The starting design is a 63-residue minibinder against TsaE, a tRNA threonylcarbamoyladenosine biosynthesis protein from Acidobacteriota. All structures and binding changes described here are a computational model's predictions, not observations.

Target sequence: MKTVITNSEAETAAVGRELATTLTAGAIVLLQGDLGAGKTAFVRGIAEGLGIPPLEVSSPTFTLVQEHRGGRLPLYHVDLYRLRPVEVDDLGLDEMTLDAGVTAIEWPERLPRQFADALIVHLEHRDGDQRLIRIEESGGRLNP

Starting binder: MTFFDRFFEKLARKLPDDEKVKIAVEDYLESKSSSSRSYDLKPVLENEKAREVYREFIRELRQ

Co-folded model of the target and the binder:
């Protein structure tokens, strides 16, 4: 588990960029946090760390999914905020992560079940532009 | 080929008569060589035929 305090979007992106150096094919990154907590900035950082132009990364709230290629792994950027439960079930996220590079999911609270082996990134507002970022692994099958 | 390359190629072969789904497929075809692509899956999930193509695709991957 890793905890970092950031003071800008650029610093938040840098945390994502550093995380990306550890990601392998099939990696799942779950981004939890309120609106404006820095989830999309973190994903831009992941994209940058994968060698993908970060300026092309925007929130996929309205498009549901963005795919970014051109780096060492493709990046799937998914936002579950606007989905009905049947639509989340129909996305085939398990299958997407098996055949794909990195899957970054915003609003993972809408997921019907947990992914084993996922990374959970918690982003919280602090004073001003400060954010608290915690990165932890999913508890897996042994965690009640 | 990526996950969405495979899906949208399948959908294009079974394209329903729905304007929003046709636009989504056109956007895929126009962005095929792009380094970044954004997919509006809402038309796919909202159209019964397109949603079934997506579910069939997912079932094929599960084997």

The binder's strand pairs with a target strand, with R37 and Y39 making backbone hydrogen bonds to the target's E67 and V65. In binder helix 1, F3 and F4 rest against the target's M96, while D5 and R6 form salt bridges with its R69 and D99. Binder helices 3 and 4 cover the target's stretch from E87 to E95, where the binder's Y54 hydrogen-bonds to the L91 backbone.

Each trial changes the binder and compares it with the reference, the best design up to that point.

## Trial 1: position 42

Problem: What does K42M, in helix 3, do to the starting design?

Solution: It is predicted to be neutral, so the reference stays. K42 forms a salt bridge with the target's E87 but also sits near the positive R84. Methionine gives up both for contact with the target's L64, and the binder's R55 loses its salt bridge to D90. Gains and losses may roughly cancel.

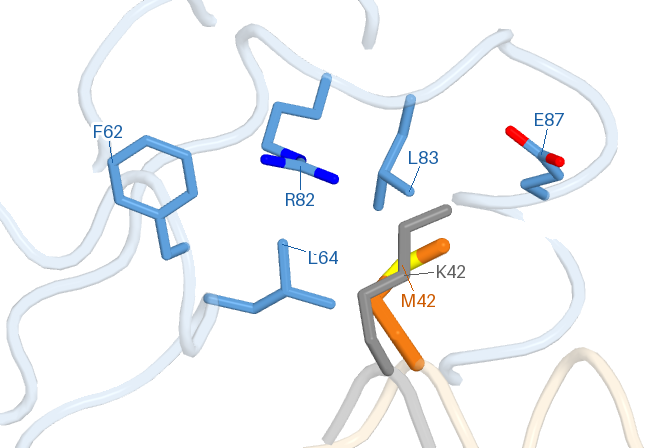
K42M near the target's L64 and E87, with the old side chain gray, the new one orange and target residues blue. The close-ups each come from a single predicted structure, whose polar contacts are dashed; the text goes by what most predictions agree on, which may be fewer bonds.

## Trial 2: positions 36 and 61

Problem: How do S36T in the strand and L61R in helix 4 fare together?

Solution: They are predicted to strengthen binding, and both enter the reference. R61 keeps leucine's contact with the target's E95 and adds a salt bridge to D99. T36 loses serine's hydrogen bonds to the target's E56 and H68, though the binder's S38 now lies against H68. A positive charge plausibly suits this acidic patch, but neither change is tested alone.

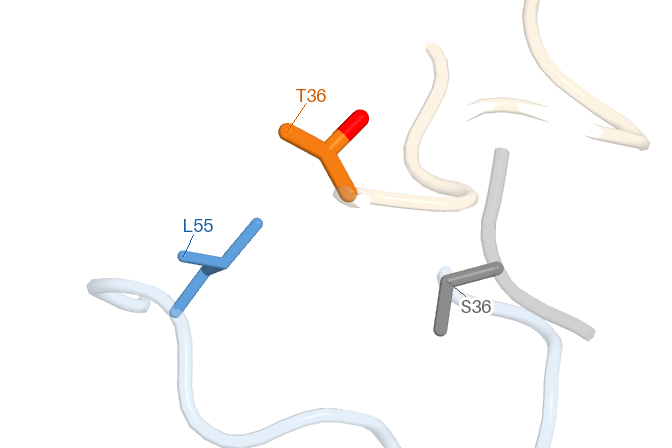
S36T beside the target's L55.

## Trial 3: positions 38 and 61

Problem: What follows from S38T in the strand, with R61L restoring leucine?

Solution: This variant is predicted to bind more weakly and is set aside. L61 still touches the target's E95 but cannot form the salt bridge to D99. S38 hydrogen-bonds to the target's H68, whereas T38 meets T63 instead, and the binder shifts. Either lost polar contact could contribute.

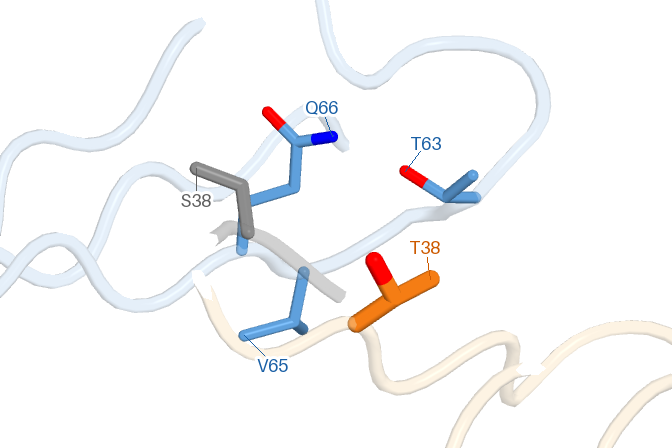
S38T with the target's T63, V65 and Q66.

## Trial 4: positions 4, 5 and 35

Problem: What is the effect of F4Y and D5E in helix 1, plus S35G in a loop?

Solution: The set is predicted to be deleterious, and none is kept. Y4 stays on the target's V65, trades E67 and Y76 for M96, and hydrogen-bonds to the L91 backbone. E5 preserves the salt bridge to the target's R69, and G35, like serine, only grazes the surface. The binder moves, losing hydrogen bonds from its T2 to R69 and its Y28 to E67, which may outweigh the new bond.

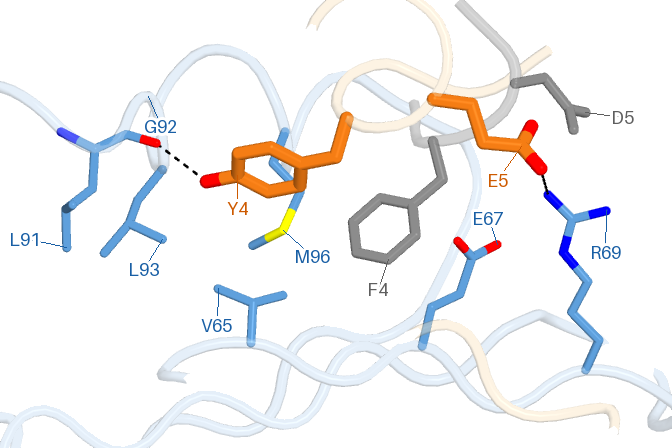
F4Y and D5E among the target's V65, R69, L91 and M96.

## Trial 5: positions 6 and 54

Problem: How does the binder respond to R6Y in helix 1 and Y54F in helix 4?

Solution: It is expected to be a weaker binder, so the reference stands. R6's salt bridge to the target's D99 disappears, and Y6 finds no lasting partner. F54 lies against the target's L91 and L93 but lacks the hydroxyl that bonds to the L91 backbone. Removing these polar anchors may explain the result and the accompanying shift.

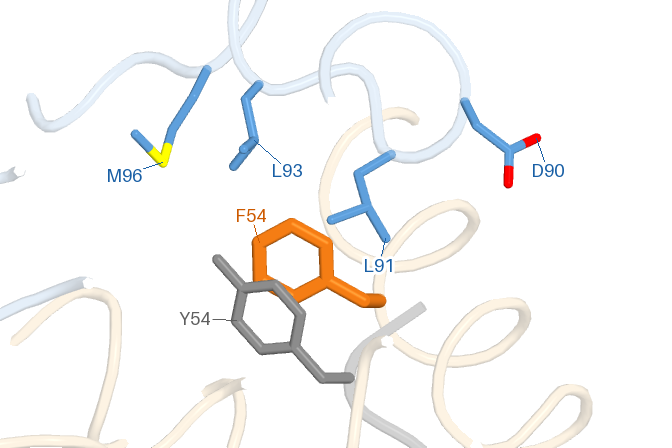
Y54F with the target's D90, L91, L93 and M96.

## Trial 6: positions 38, 39 and 41

Problem: What happens with S38V and Y39F in the strand and L41V just beyond it?

Solution: They are predicted to weaken binding and are dropped. The variant cannot be placed reliably, so its contacts are unknown. In the reference, S38 hydrogen-bonds to the target's H68, while Y39 and L41 pair through their backbones with E67 and V65. Valine cannot reproduce serine's side-chain bond, and it may cover V65 less well than leucine.

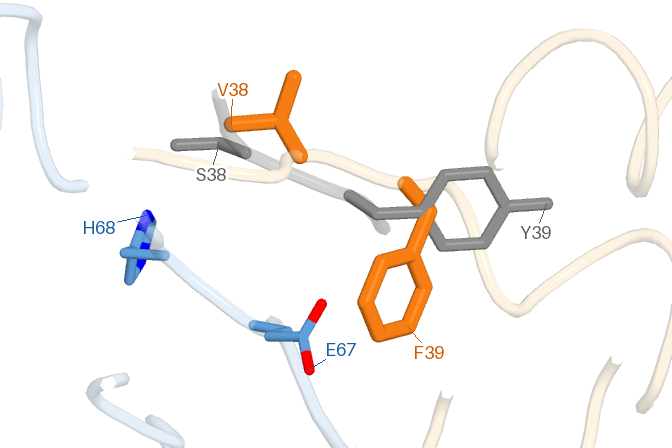
S38V and Y39F near the target's E67 and H68.

## Trial 7: positions 4, 6 and 32

Problem: What comes of F4K and R6L in helix 1, with K32L in helix 2?

Solution: The variant is predicted to bind far more weakly and is discarded. Its position on the target is uncertain. The changes remove F4's ring from the target's V65 and Y76, R6's charge from D99, and the lysine that touches R69. Lysine at position 4 would probably pay a price for burying its charge.

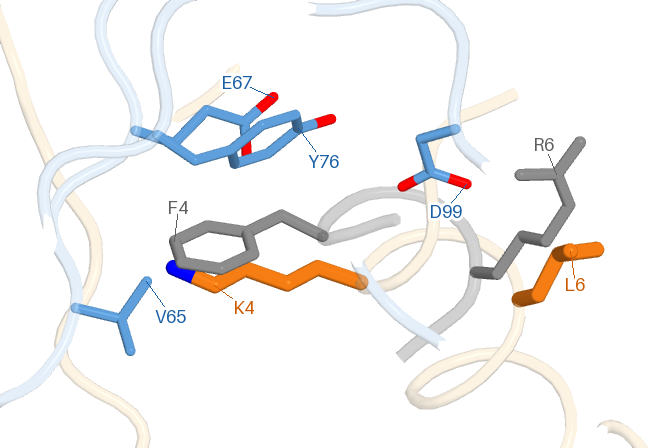
F4K and R6L with the target's V65, E67, Y76 and D99.

## Trial 8: positions 4, 40 and 45

Problem: How do F4L, the strand change D40V and the helix 3 change L45A compare with the reference?

Solution: Together they are predicted to be deleterious and are not kept. No dependable placement emerges. D40 and L45 only brush the target in the reference, whereas F4 sits against its V65, E67 and Y76. Leucine may fill that space less well, though the other changes could also disturb the binder's fold.

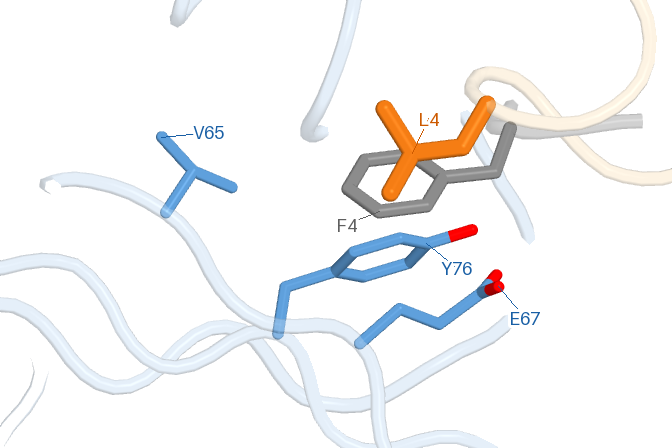
F4L beside the target's V65, E67 and Y76.

## Trial 9: position 58

Problem: What does I58V, in helix 4, do alone?

Solution: It is predicted to be beneficial and joins the reference. I58 rests on the target's G92, and V58 touches both G92 and E95. Glycine has no side chain, so a slightly smaller partner may let the helix settle closer to the target's backbone.

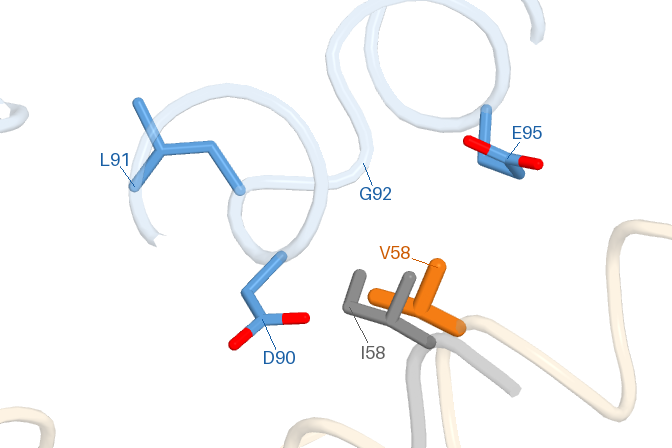
I58V near the target's G92 and E95.

## Trial 10: positions 35 and 40

Problem: What is the result of pairing S35G with D40N?

Solution: The pair is predicted to weaken binding, leaving the reference unchanged. G35 loses serine's faint contact with the target's E56, and N40 touches T63 just as aspartate does. These local contacts explain little, but the binder shifts and its T2 loses hydrogen bonds to the target's E67 and R69.

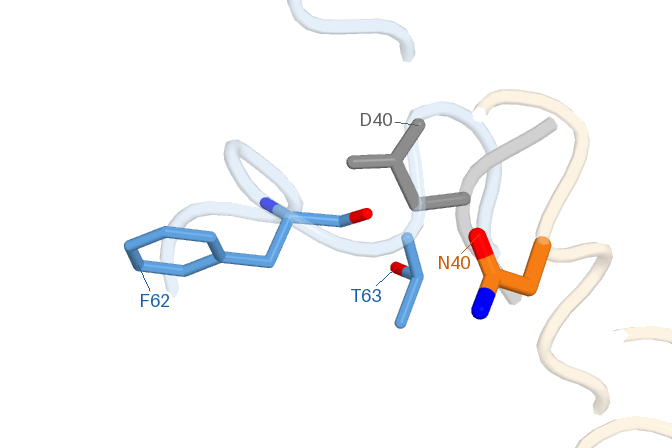
D40N with the target's F62 and T63.

## Trial 11: positions 3, 32 and 55

Problem: What about F3L, K32N and R55Q, in helices 1, 2 and 4?

Solution: This is expected to be a much weaker binder and is set aside. It has no trustworthy bound arrangement. In the reference, F3 spreads across the target's E95, M96 and D99, K32 touches R69, and R55 forms a salt bridge with D90. A smaller side chain at position 3 and the missing charge at 55 are both plausible causes.

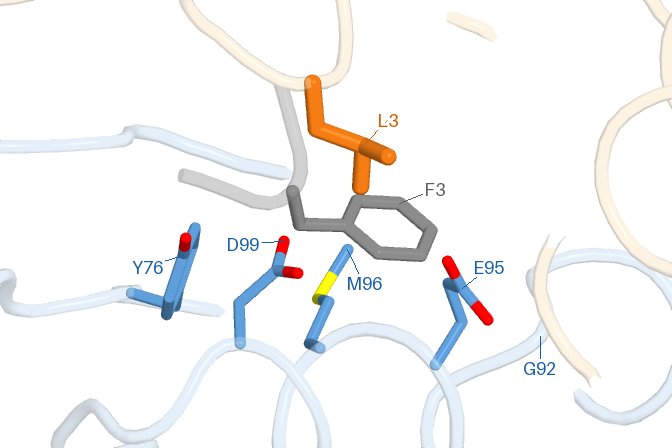
F3L among the target's Y76, E95, M96 and D99.

## Trial 12: positions 2 and 54

Problem: How do T2S, near the N terminus, and Y54L work together?

Solution: Binding is predicted to weaken, and neither is adopted. T2 hydrogen-bonds to the target's E67 and R69, which S2 only skims. L54 touches the target's D90 and L91 but cannot hydrogen-bond to the L91 backbone. The binder also shifts, breaking its F3 backbone bond to the target's Y76. Uncompensated losses of hydrogen bonds may be the cost.

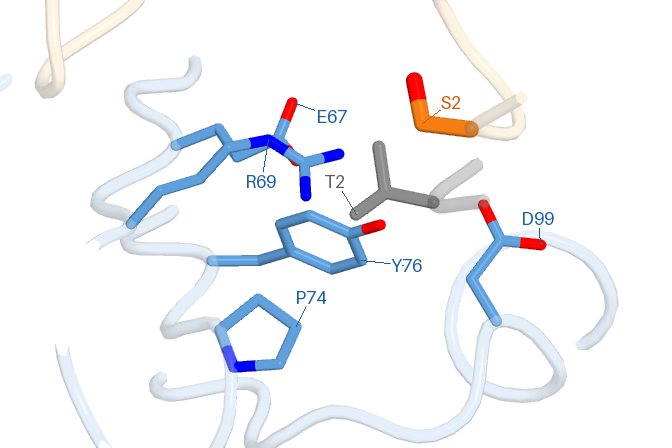
T2S near the target's E67, R69 and P74.

## Trial 13: positions 28 and 35

Problem: What do Y28H in helix 2 and S35N in the loop bring?

Solution: They are predicted to be strongly deleterious and are dropped. Y28 hydrogen-bonds to the target's E67 and R69, but the shorter histidine makes no stable contact. N35, unlike serine, lies against the target's R69 and bonds to its backbone. That gain apparently cannot offset the losses as the binder moves, including its own T2's bond to R69.

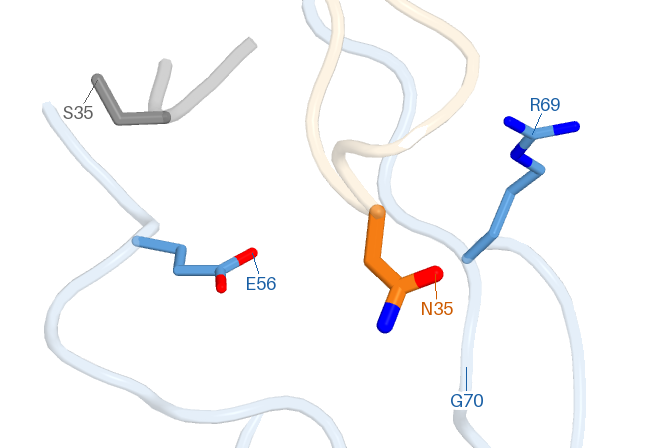
S35N with the target's E56, R69 and G70.

## Trial 14: positions 4 and 54

Problem: What happens when F4Y is combined with Y54L?

Solution: The variant is predicted to bind more tightly and becomes the reference. The binder shifts, and Y4 lies against the target's V65 and M96, leaving E67 and Y76. It supplies the hydrogen bond to the target's L91 backbone that Y54 gives up, while L54 touches D90 and L91.

Each change appeared earlier in a set predicted to bind more weakly. They may be complementary, with leucine making room and Y4 taking over the bond.

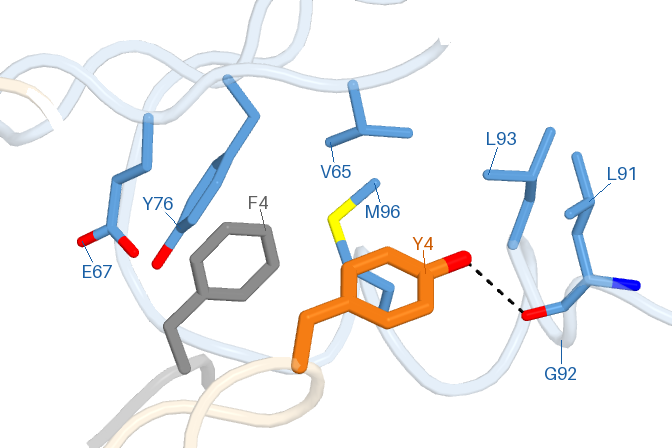
F4Y among the target's V65, Y76, L91 and M96.

## Trial 15: positions 2, 38 and 40

Problem: How does the reference take T2S, S38L and D40N?

Solution: The set is predicted to be beneficial, and all are carried forward. S2 keeps threonine's hydrogen bond to the target's E67 and adds contact with Y76. L38 rests on the target's Q66, which serine now hardly reaches, and N40 stays on T63. Leucine's extra surface may help, but it is not isolated. T2S and D40N fared differently earlier, so context seems to matter.

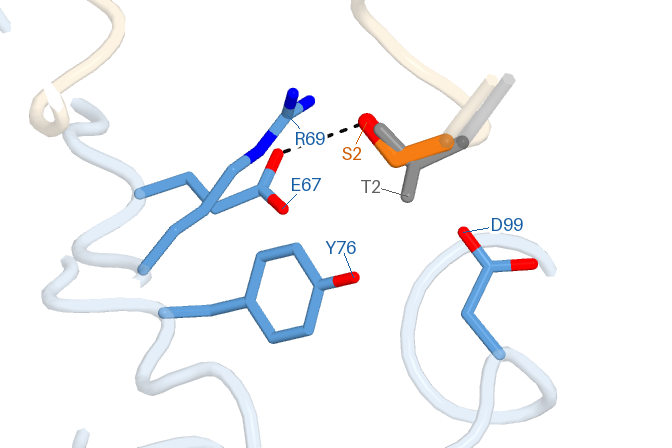
T2S with the target's E67, R69, Y76 and D99.

## Trial 16: positions 3, 4 and 41

Problem: What results from F3H, Y4E and L41I?

Solution: They are predicted to weaken binding greatly, so the reference holds. The variant's placement is too uncertain to read. In the reference, F3 and Y4 cover the target's M96, and L41 touches V65 and L91. Histidine and glutamate probably suit this greasy surface poorly, especially with acidic residues nearby, and isoleucine's branching may alter the fit.

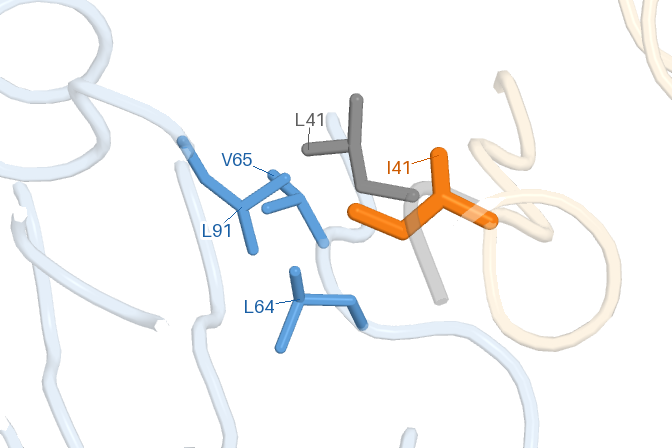
L41I beside the target's L64, V65 and L91.

## Trial 17: positions 35, 47 and 61

Problem: What is the effect of the loop changes S35G and N47D, together with R61A?

Solution: This is expected to be a stronger binder, and all are kept. G35 retains serine's backbone bond to the target's R69, and position 47 has no steady contact before or after. R61 has by now lost its hold on the target, whereas A61 touches E95. Trimming an idle arginine may help, though the contacts do not settle the cause.

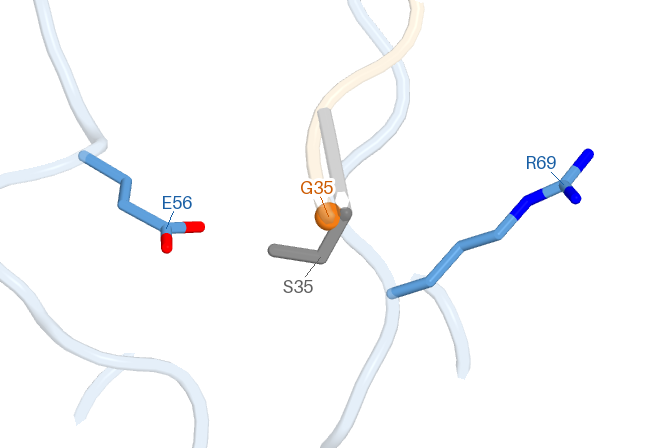
S35G near the target's E56 and R69.

## What the target favors

The design from trial 17 is the best overall and is predicted to bind far more tightly than the start. It carries T2S, F4Y, S35G, S36T, S38L, D40N, N47D, Y54L, I58V and, relative to the start, L61A.

Final binder: MSFYDRFFEKLARKLPDDEKVKIAVEDYLESKSSGTRLYNLKPVLEDEKAREVLREFVREARQ

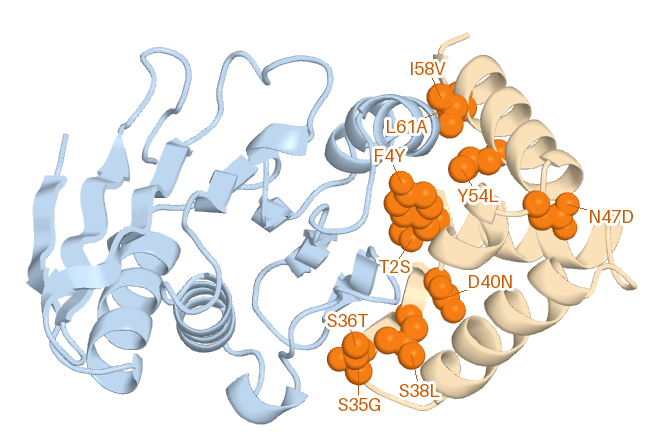
The final complex, with the target pale blue, the binder pale orange and side chains that differ from the start as orange spheres.

The predictions favor a binder strand that pairs with the target's backbone from T63 to R69, through binder positions 35, 37, 39 and 41. They favor aromatic rings at binder positions 3 and 4 and leucine at 41, covering the target's V65, L91 and M96. The target's L91 backbone appears to want a tyrosine hydroxyl, preferably from binder position 4 with leucine at 54.

Around this core, the favored design has small side chains at 58 and 61, against the target's G92 and E95. Its R51 and R55 meet the target's D90, R62 meets E95, and D5 meets R69.

The predictions argue against charged or smaller residues at binder positions 3 and 4, removing R6 or Y28, and leaving the L91 backbone without a partner. These warnings come from combined changes, so they remain inferences, and a substitution is best judged alongside the changes it comes with.